Engineer: This site mixes exposed hydrophobic side chains with acidic and polar loops, so a binder must cover greasy patches without stranding polar groups. The target is a DUF2513 domain-containing protein from Betaproteobacteria, and the binder is a nanobody.

Target: MTRDMDLVREILLAIDGHERGYAPQQMKFEGFTDEQIGYHVYILGQAGLLEVADASSIDGSSPKAIPINLTWAGHEFLANAREQSHWLQAKKLMKGAGEGSFQIWQSVLTKVVMNSLGL

Starting nanobody: QVQLQESGGGLVQPGGSLRLSCAASGRTISDYDASWFRQAPGKEREFVATAVARYGRTFYADSVQGRFTVSRDNAKNTVYLQMNSLKPEDTAVYYCAITRKLGPGRFEKYWGQGTQVTVSS

Co-folded model of the target and the binder:
């Protein structure tokens, strides 16, 4: 299962946009399966961007988690990834959503945001 | 030694109800998320419901939302699954699990032995 940074962003945006600090009960994203969503929530928990509850089975095909809330680090990442124009620019530089380390993504997003501010 | 014992399974007609219980021993469950999974014949074990330890939040698989209710009684060290409006598709072995977070994305997990639920006319 490839990490897709578009799905990472969509998950974080959906939780951030919820009227409560807790995540919505359900999330659906066009072009992504429920298995992909559950896996990405799981690894976002590993990365410390989300608080999560484990929902993995011992017989399951992929690790799975349920989102609880964004962490401080989750909000910090999203602050630079929120604007669609910044995201599309970063993704072009990264050659797509499935490429590059998270550290490189953070650096590129910071640069894109700083350039948009004239810095 | 942590042990989880499910009970309350059985045969029920479509549209009927069952209440599953999961009694824990060797560990208090107050700090654990309590979850139910099920495994139908020839299928992988799937998530059904969870009661998160903090804030009383519950989550359900789409297939059971609105029909099943997970709850816990920390004083009795027991987790429950109320299953209403049962369908033949709910036929499975139901497993209880308790999970505690050890760190970012790291979990301690214990499983029960399962209880059979059969929904058939």
């Amino acid at each position: 299962m490839t990490r897709d940074m578009d799905l990472v962003r969509e998950i974080l945006l959906a939780i951030d946009g919820h009227e409560r600090g807790y995540a919505p009960q359900q999330m659906k994203f066009e072009g992504f399966t429920d298995e992909q969503i559950g896996y990405h929530v799981y690894i976002l928990g590993q990365a410390g961007l989300l608080e999560v509850a484990d929902a993995s089975s011992i017989d399951g095909s992929s690790p799975k988690a349920i989102p609880i809330n964004l962490t401080w680090a989750g909000h910090e990442f999203l602050a630079n990834a929120r604007e669609q124009s910044h995201w599309l620019q970063a993704k072009k530089l990264m050659k797509g959503a499935g490429e590059g380390s998270f550290q490189i993504w953070q650096s590129v997003l910071t640069k894109v945001v700083m350039n948009s501010l004239g810095l | 030694q942590v042990q989880l014992q499910e009970s309350g399974g059985g045969l029920v007609q479509p549209g009927g109800s069952l209440r599953l219980s999961c009694a824990a021993s060797g560990r208090t469950i107050s700090d654990y998320d309590a979850s139910w999974f099920r495994q139908a014949p020839g299928k992988e074990r799937e998530f059904v419901a969870t009661a998160v330890a903090r804030y009383g939040r519950t989550f359900y698989a789409d297939s059971v939302q609105g029909r099943f209710t997970v709850s816990r009684d920390n004083a009795k060290n027991t987790v429950y699954l109320q299953m209403n409006s049962l369908k033949p598709e709910d036929t499975a072995v139901y497993y209880c699990a308790i999970t505690r977070k050890l760190g970012p994305g790291r979990f301690e997990k214990y499983w029960g032995q399962g209880t059979q639920v059969t929904v058939s006319s």

Analyst: All structures here, and all judgments of whether binding rises, falls or holds, are computed rather than measured. Numbering runs sequentially along each chain, not by an antibody scheme. Each trial mutates the best design so far and is compared with it.

Engineer: Summarise what Phe107→Lys, in CDR3, means for binding.

Analyst: Reduced binding is predicted. Phe107 rests against the target's Tyr42 and Asp54. Lysine forms a salt bridge with Asp54 but leaves Tyr42, and the binder's Lys101 loses its bridge to target Glu51. The new charge pair apparently cannot repay those losses.

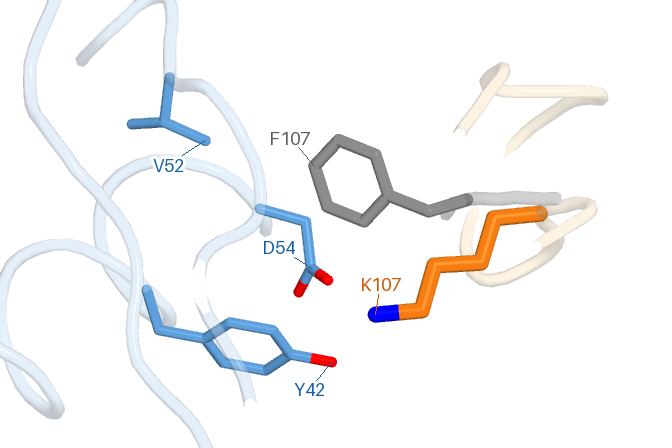
Phe107→Lys near Tyr42, Val52 and Asp54, with the old side chain gray, the new one orange and target residues blue. Here and below, any dashes link polar atoms that lie close in one sampled model; a bond that most other predictions lack is treated as absent in the text.

Engineer: Tell me what Pro104→Ile, also in CDR3, does to affinity.

Analyst: It leaves predicted affinity about unchanged. Proline only grazes the target's Gln46, while isoleucine lies against it. A hydrophobic contact with this polar side chain seems worth little, and proline stays.

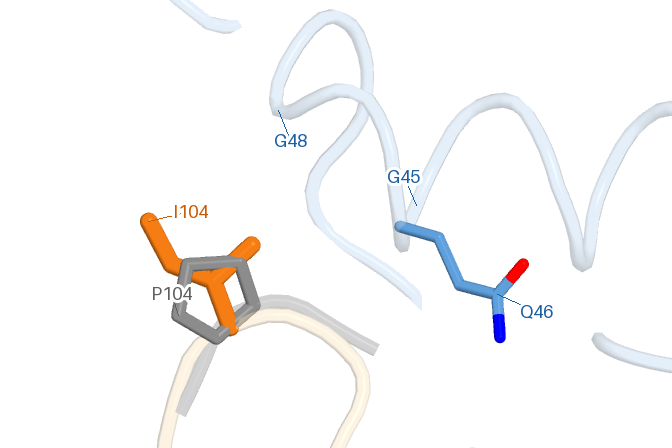
Pro104→Ile near target Gly45, Gln46 and Gly48.

Engineer: Is Phe107→Arg better, worse or a tie?

Analyst: Worse, as modelled. Like lysine, arginine pairs with target Asp54 at the expense of the Tyr42 contact and the binder's Lys101 bridge. The backbone hydrogen bond from binder Thr58 to target Gln25 also goes. A nearby acid evidently does not guarantee that a positive charge helps.

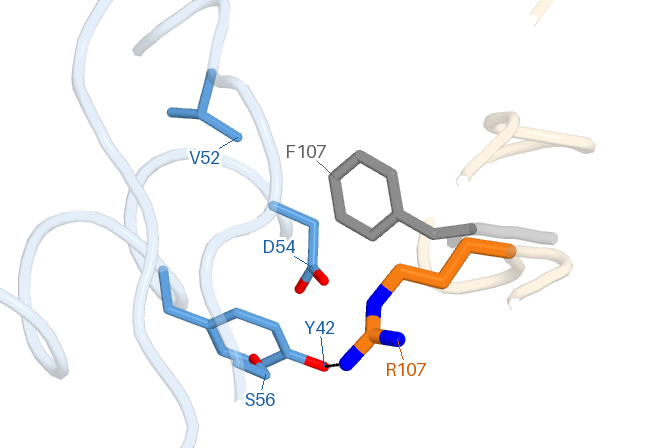
Phe107→Arg near target Tyr42, Val52, Asp54 and Ser56.

Engineer: What is the consequence of Arg57→Gly, in CDR2?

Analyst: Essentially unaltered binding is expected. Arginine touches the target's Tyr22 but sits near its Arg20, a like charge. Glycine makes no lasting contact, so lost packing and relieved repulsion may cancel. Arginine stays for now.

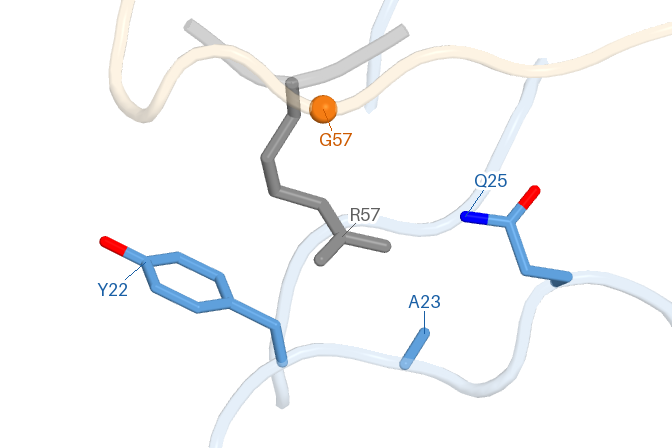
Arg57→Gly near target Tyr22, Ala23 and Gln25.

Engineer: What does Phe107→Ile do to affinity?

Analyst: It lowers predicted affinity. Isoleucine still meets target Asp54 but no longer touches Tyr42. Being hydrophobic is apparently not enough, and the shorter, branched side chain may lack the reach.

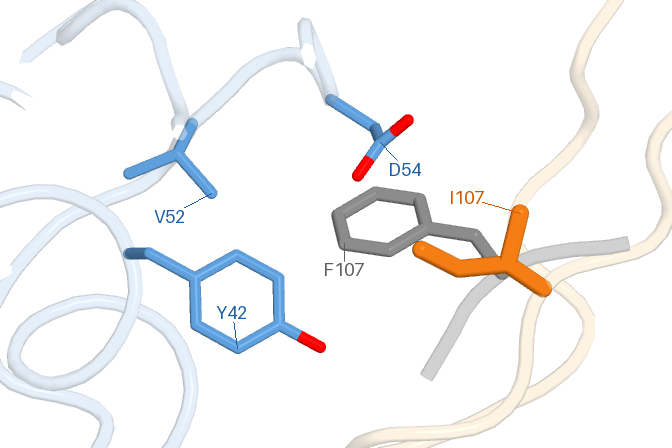
Phe107→Ile near target Tyr42, Val52 and Asp54.

Engineer: How would you tag Phe59→Lys, in CDR2?

Analyst: Predicted worse. The ring lies across the target's Gln25, Ile66 and Ile68. Lysine keeps only Ile66 of these and adds a hydrogen bond to the backbone of target Ala23. Binder Arg54 also gains a salt bridge to target Glu51, but putting a charge beside the hydrophobic patch may cost more.

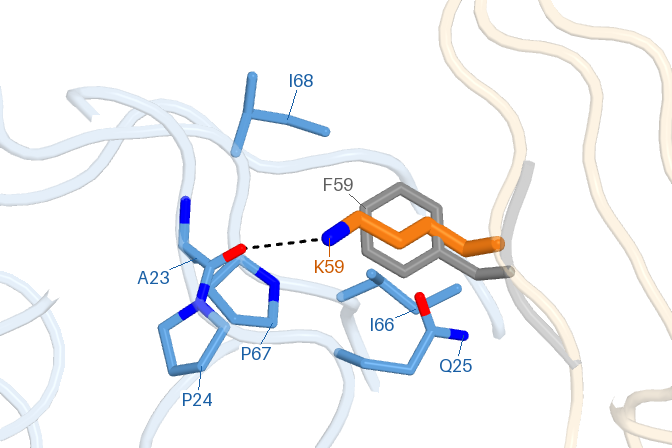
Phe59→Lys near target Ala23, Gln25, Ile66 and Ile68.

Engineer: Sum up Tyr55→Ile, in the same loop.

Analyst: Enhanced binding is predicted, making this the best design so far. Both side chains sit against the target's Tyr22, so the contacts do not explain the gain. Ile55 is carried forward.

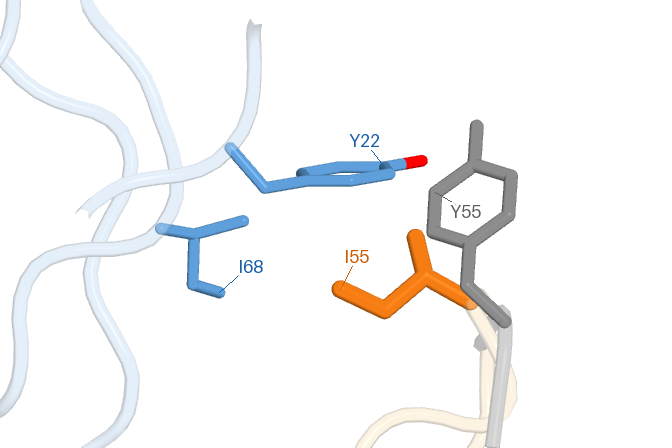
Tyr55→Ile near target Tyr22 and Ile68.

Engineer: What happens to affinity with Asp33→Phe, in CDR1?

Analyst: It falls sharply in the prediction. Aspartate just brushes the target's Ala53, whereas phenylalanine presses on Ala53 and Ile68. Elsewhere, binder Trp111 loses touch with target Ser57. The ring may be too bulky for this gap, so added contact need not mean better fit.

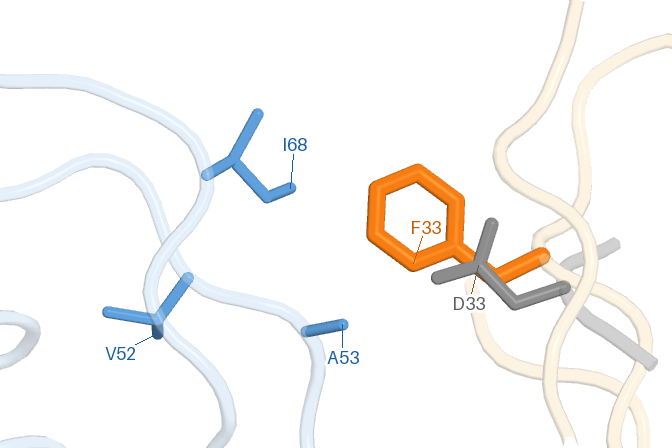
Asp33→Phe near target Val52, Ala53 and Ile68.

Engineer: Better, worse or tied for Lys109→Tyr, in CDR3?

Analyst: Far worse, by computation. Lysine forms a salt bridge with the target's Asp54 and a hydrogen bond to its Ser56 backbone. Tyrosine manages only a hydrogen bond to Asp54. The nanobody shifts, and although its framework finds new contacts, its Phe37 leaves target Ala55, Ser56 and Ser57. The lysine seems to anchor this loop in position.

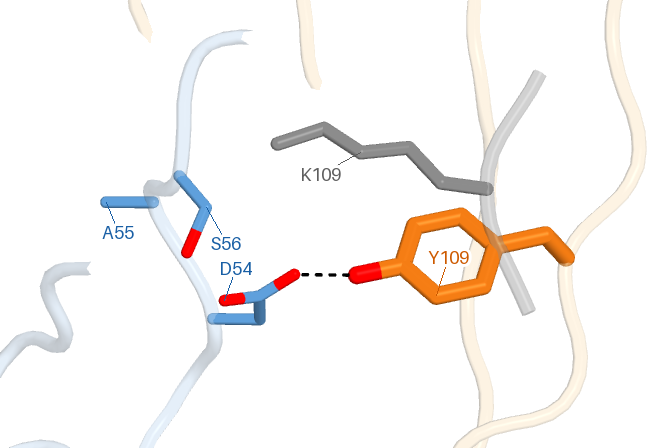
Lys109→Tyr near target Asp54, Ala55 and Ser56.

Engineer: Summarise the effect of Arg57→Phe.

Analyst: Stronger binding is predicted, and this becomes the best design so far. Phenylalanine keeps the contact with target Tyr22, adds Ile68 and removes the charge near Arg20. Binder Phe59 also gains contacts with target Gln25 and Pro67, and binder Tyr60 makes a backbone hydrogen bond to Gln25. Glycine removed the charge without benefit, so the ring's packing probably matters.

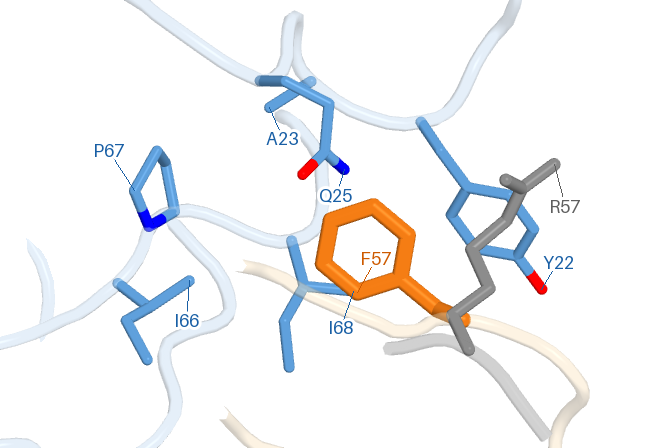
Arg57→Phe near target Tyr22, Ala23, Ile66 and Ile68.

Engineer: Tell me what Phe59→Asn does to affinity.

Analyst: It raises predicted affinity, so Asn59 joins the best design so far. Phenylalanine lay against target Gln25, Ile66 and Pro67. Asparagine keeps Ile66 and hydrogen-bonds to the Gln25 backbone. Binder Tyr60 moves its backbone bond to target Gln26, while binder Asp62 loses both a salt bridge to target Lys28 and a like-charge approach to target Asp34. A short, neutral amide may suit this backbone better than lysine did, though Phe57 now covers Ile68, so the settings differ.

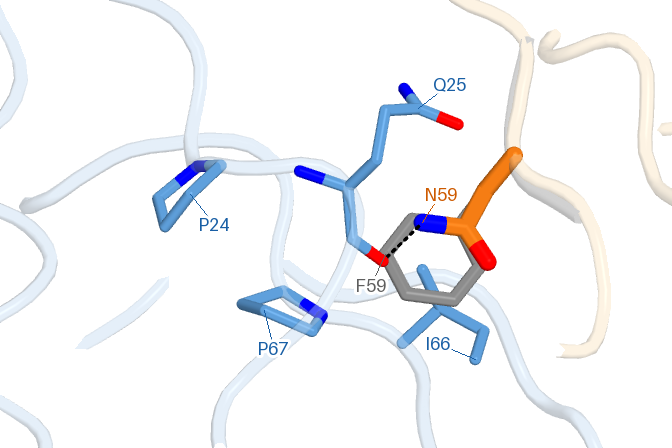
Phe59→Asn near target Pro24, Gln25, Ile66 and Pro67.

Engineer: Which tag fits Thr58→Asp, in CDR2?

Analyst: A predicted tie, so threonine stays. Either residue bonds to the target's Gln25 through its own backbone, which probably makes the side chain secondary. Binder Tyr60 regains its bond to Gln25 without evident benefit.

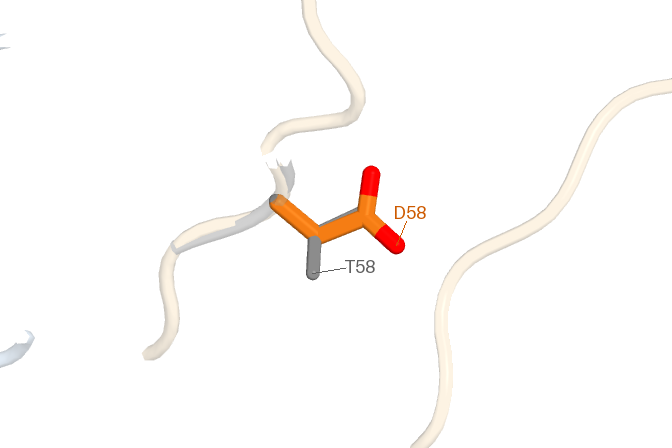
Thr58→Asp, with no target residue close enough to be drawn.

Engineer: What follows for binding from Phe107→Met?

Analyst: Little change is expected, and phenylalanine stays. In this design Phe107 packs only against target Asp54, and methionine does likewise. A long, flexible, uncharged side chain seems adequate, although there is no longer a Tyr42 contact to lose, as there was in the earlier trials here.

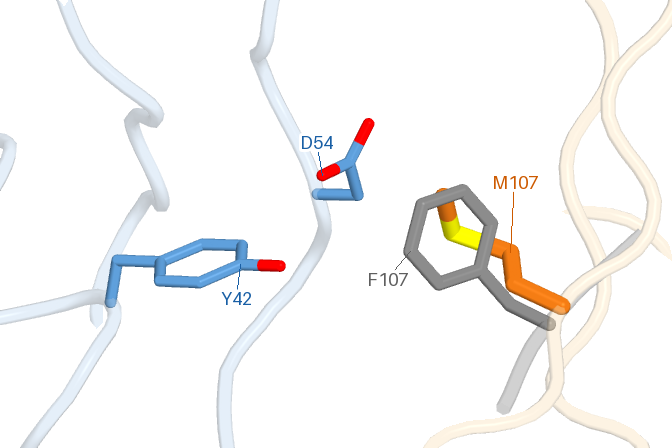
Phe107→Met near target Tyr42 and Asp54.

Engineer: What does Asp33→Trp do to affinity?

Analyst: It lowers predicted affinity greatly. Where aspartate hardly reaches the target's Ala53, tryptophan lies against its Val52, Ala53 and Asp54. Binder Asp62 recovers its bridge to target Lys28, to no avail. As with phenylalanine, crowding is plausible, though losing the aspartate itself could also matter.

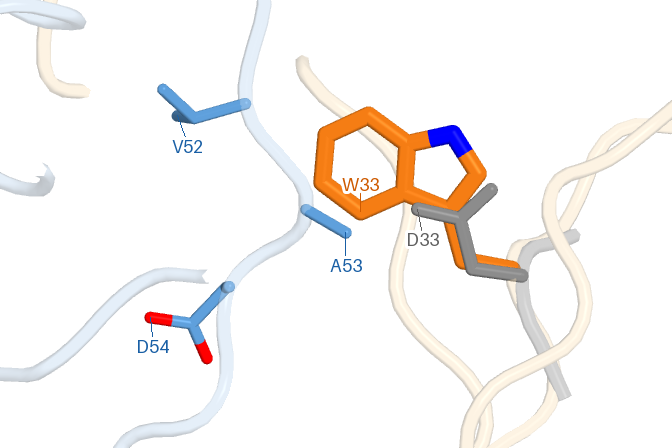
Asp33→Trp near target Val52, Ala53 and Asp54.

Engineer: Is the reversal Phe57→Arg better, worse or level?

Analyst: Worse in the model. Arginine keeps target Tyr22 and hydrogen-bonds to the Ala23 backbone, but gives up Ile68. Contacts gained elsewhere do not compensate, which supports the idea that a ring spanning Tyr22 and Ile68 is valuable.

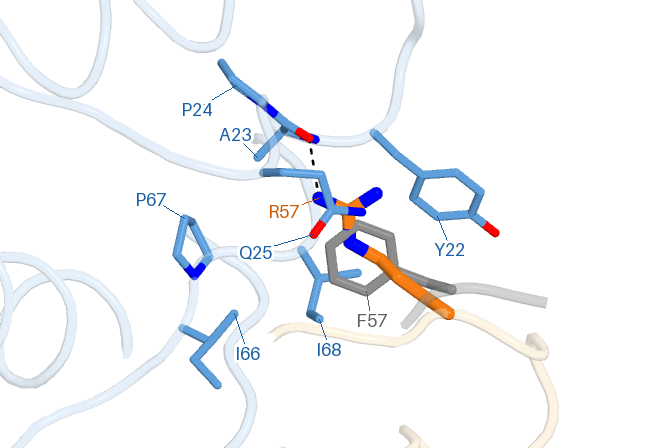
Phe57→Arg near target Tyr22, Ala23, Ile66 and Ile68.

Engineer: Summarise the consequence of the binder's Val52→Tyr, in CDR2.

Analyst: Greatly reduced binding is predicted. Valine nestles against the target's Ile68. With tyrosine, no reliable arrangement of the complex emerges, so its contacts cannot be described. The larger ring may simply not fit.

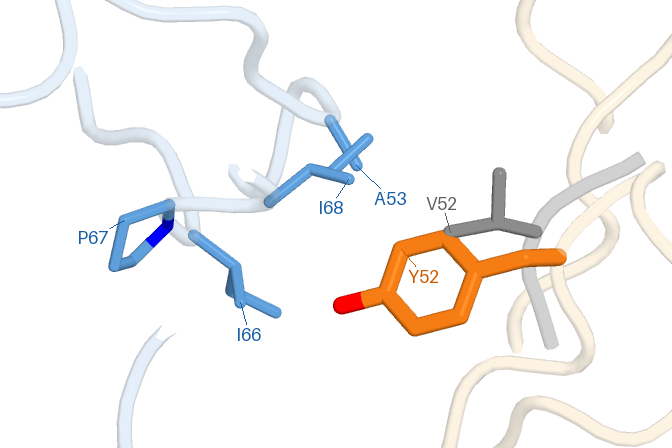
Val52→Tyr near target Ala53, Ile66, Pro67 and Ile68.

Engineer: Which design comes out best overall?

Analyst: The one with Tyr55→Ile/Arg57→Phe/Phe59→Asn, all in CDR2. It is predicted to bind far better than the start, with a confidently modelled interface.

Final nanobody: QVQLQESGGGLVQPGGSLRLSCAASGRTISDYDASWFRQAPGKEREFVATAVARIGFTNYADSVQGRFTVSRDNAKNTVYLQMNSLKPEDTAVYYCAITRKLGPGRFEKYWGQGTQVTVSS

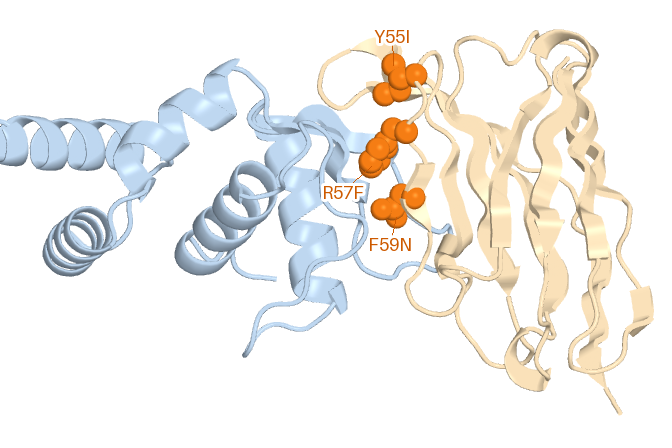
The final complex, with the target pale blue, the binder pale orange and side chains that differ from the start as orange spheres.

Engineer: What does this target want from a binder?

Analyst: The predictions favor well-fitted hydrophobic cover for the target's Tyr22 and Ile68, supplied by binder Val52, Ile55 and Phe57. Beside that patch, they favor a short, neutral amide at binder position 59, bonding to the target's Gln25 backbone, while the backbones of binder Thr58 and Tyr60 engage target Gln25 and Gln26.

At target Asp54, they favor Lys109 as the charged partner, with phenylalanine or methionine alongside at 107. The binder's framework also carries the interface: Phe37, Glu44, Arg45, Phe47 and Trp111 meet the target stretch from Ala55 to Asp59, although none was varied.

They disfavor large aromatics at binder positions 33 and 52, tyrosine at 109, isoleucine at 107, and positive charge at 57, 59 or 107. An extra salt bridge or more contact area does not by itself improve predicted binding.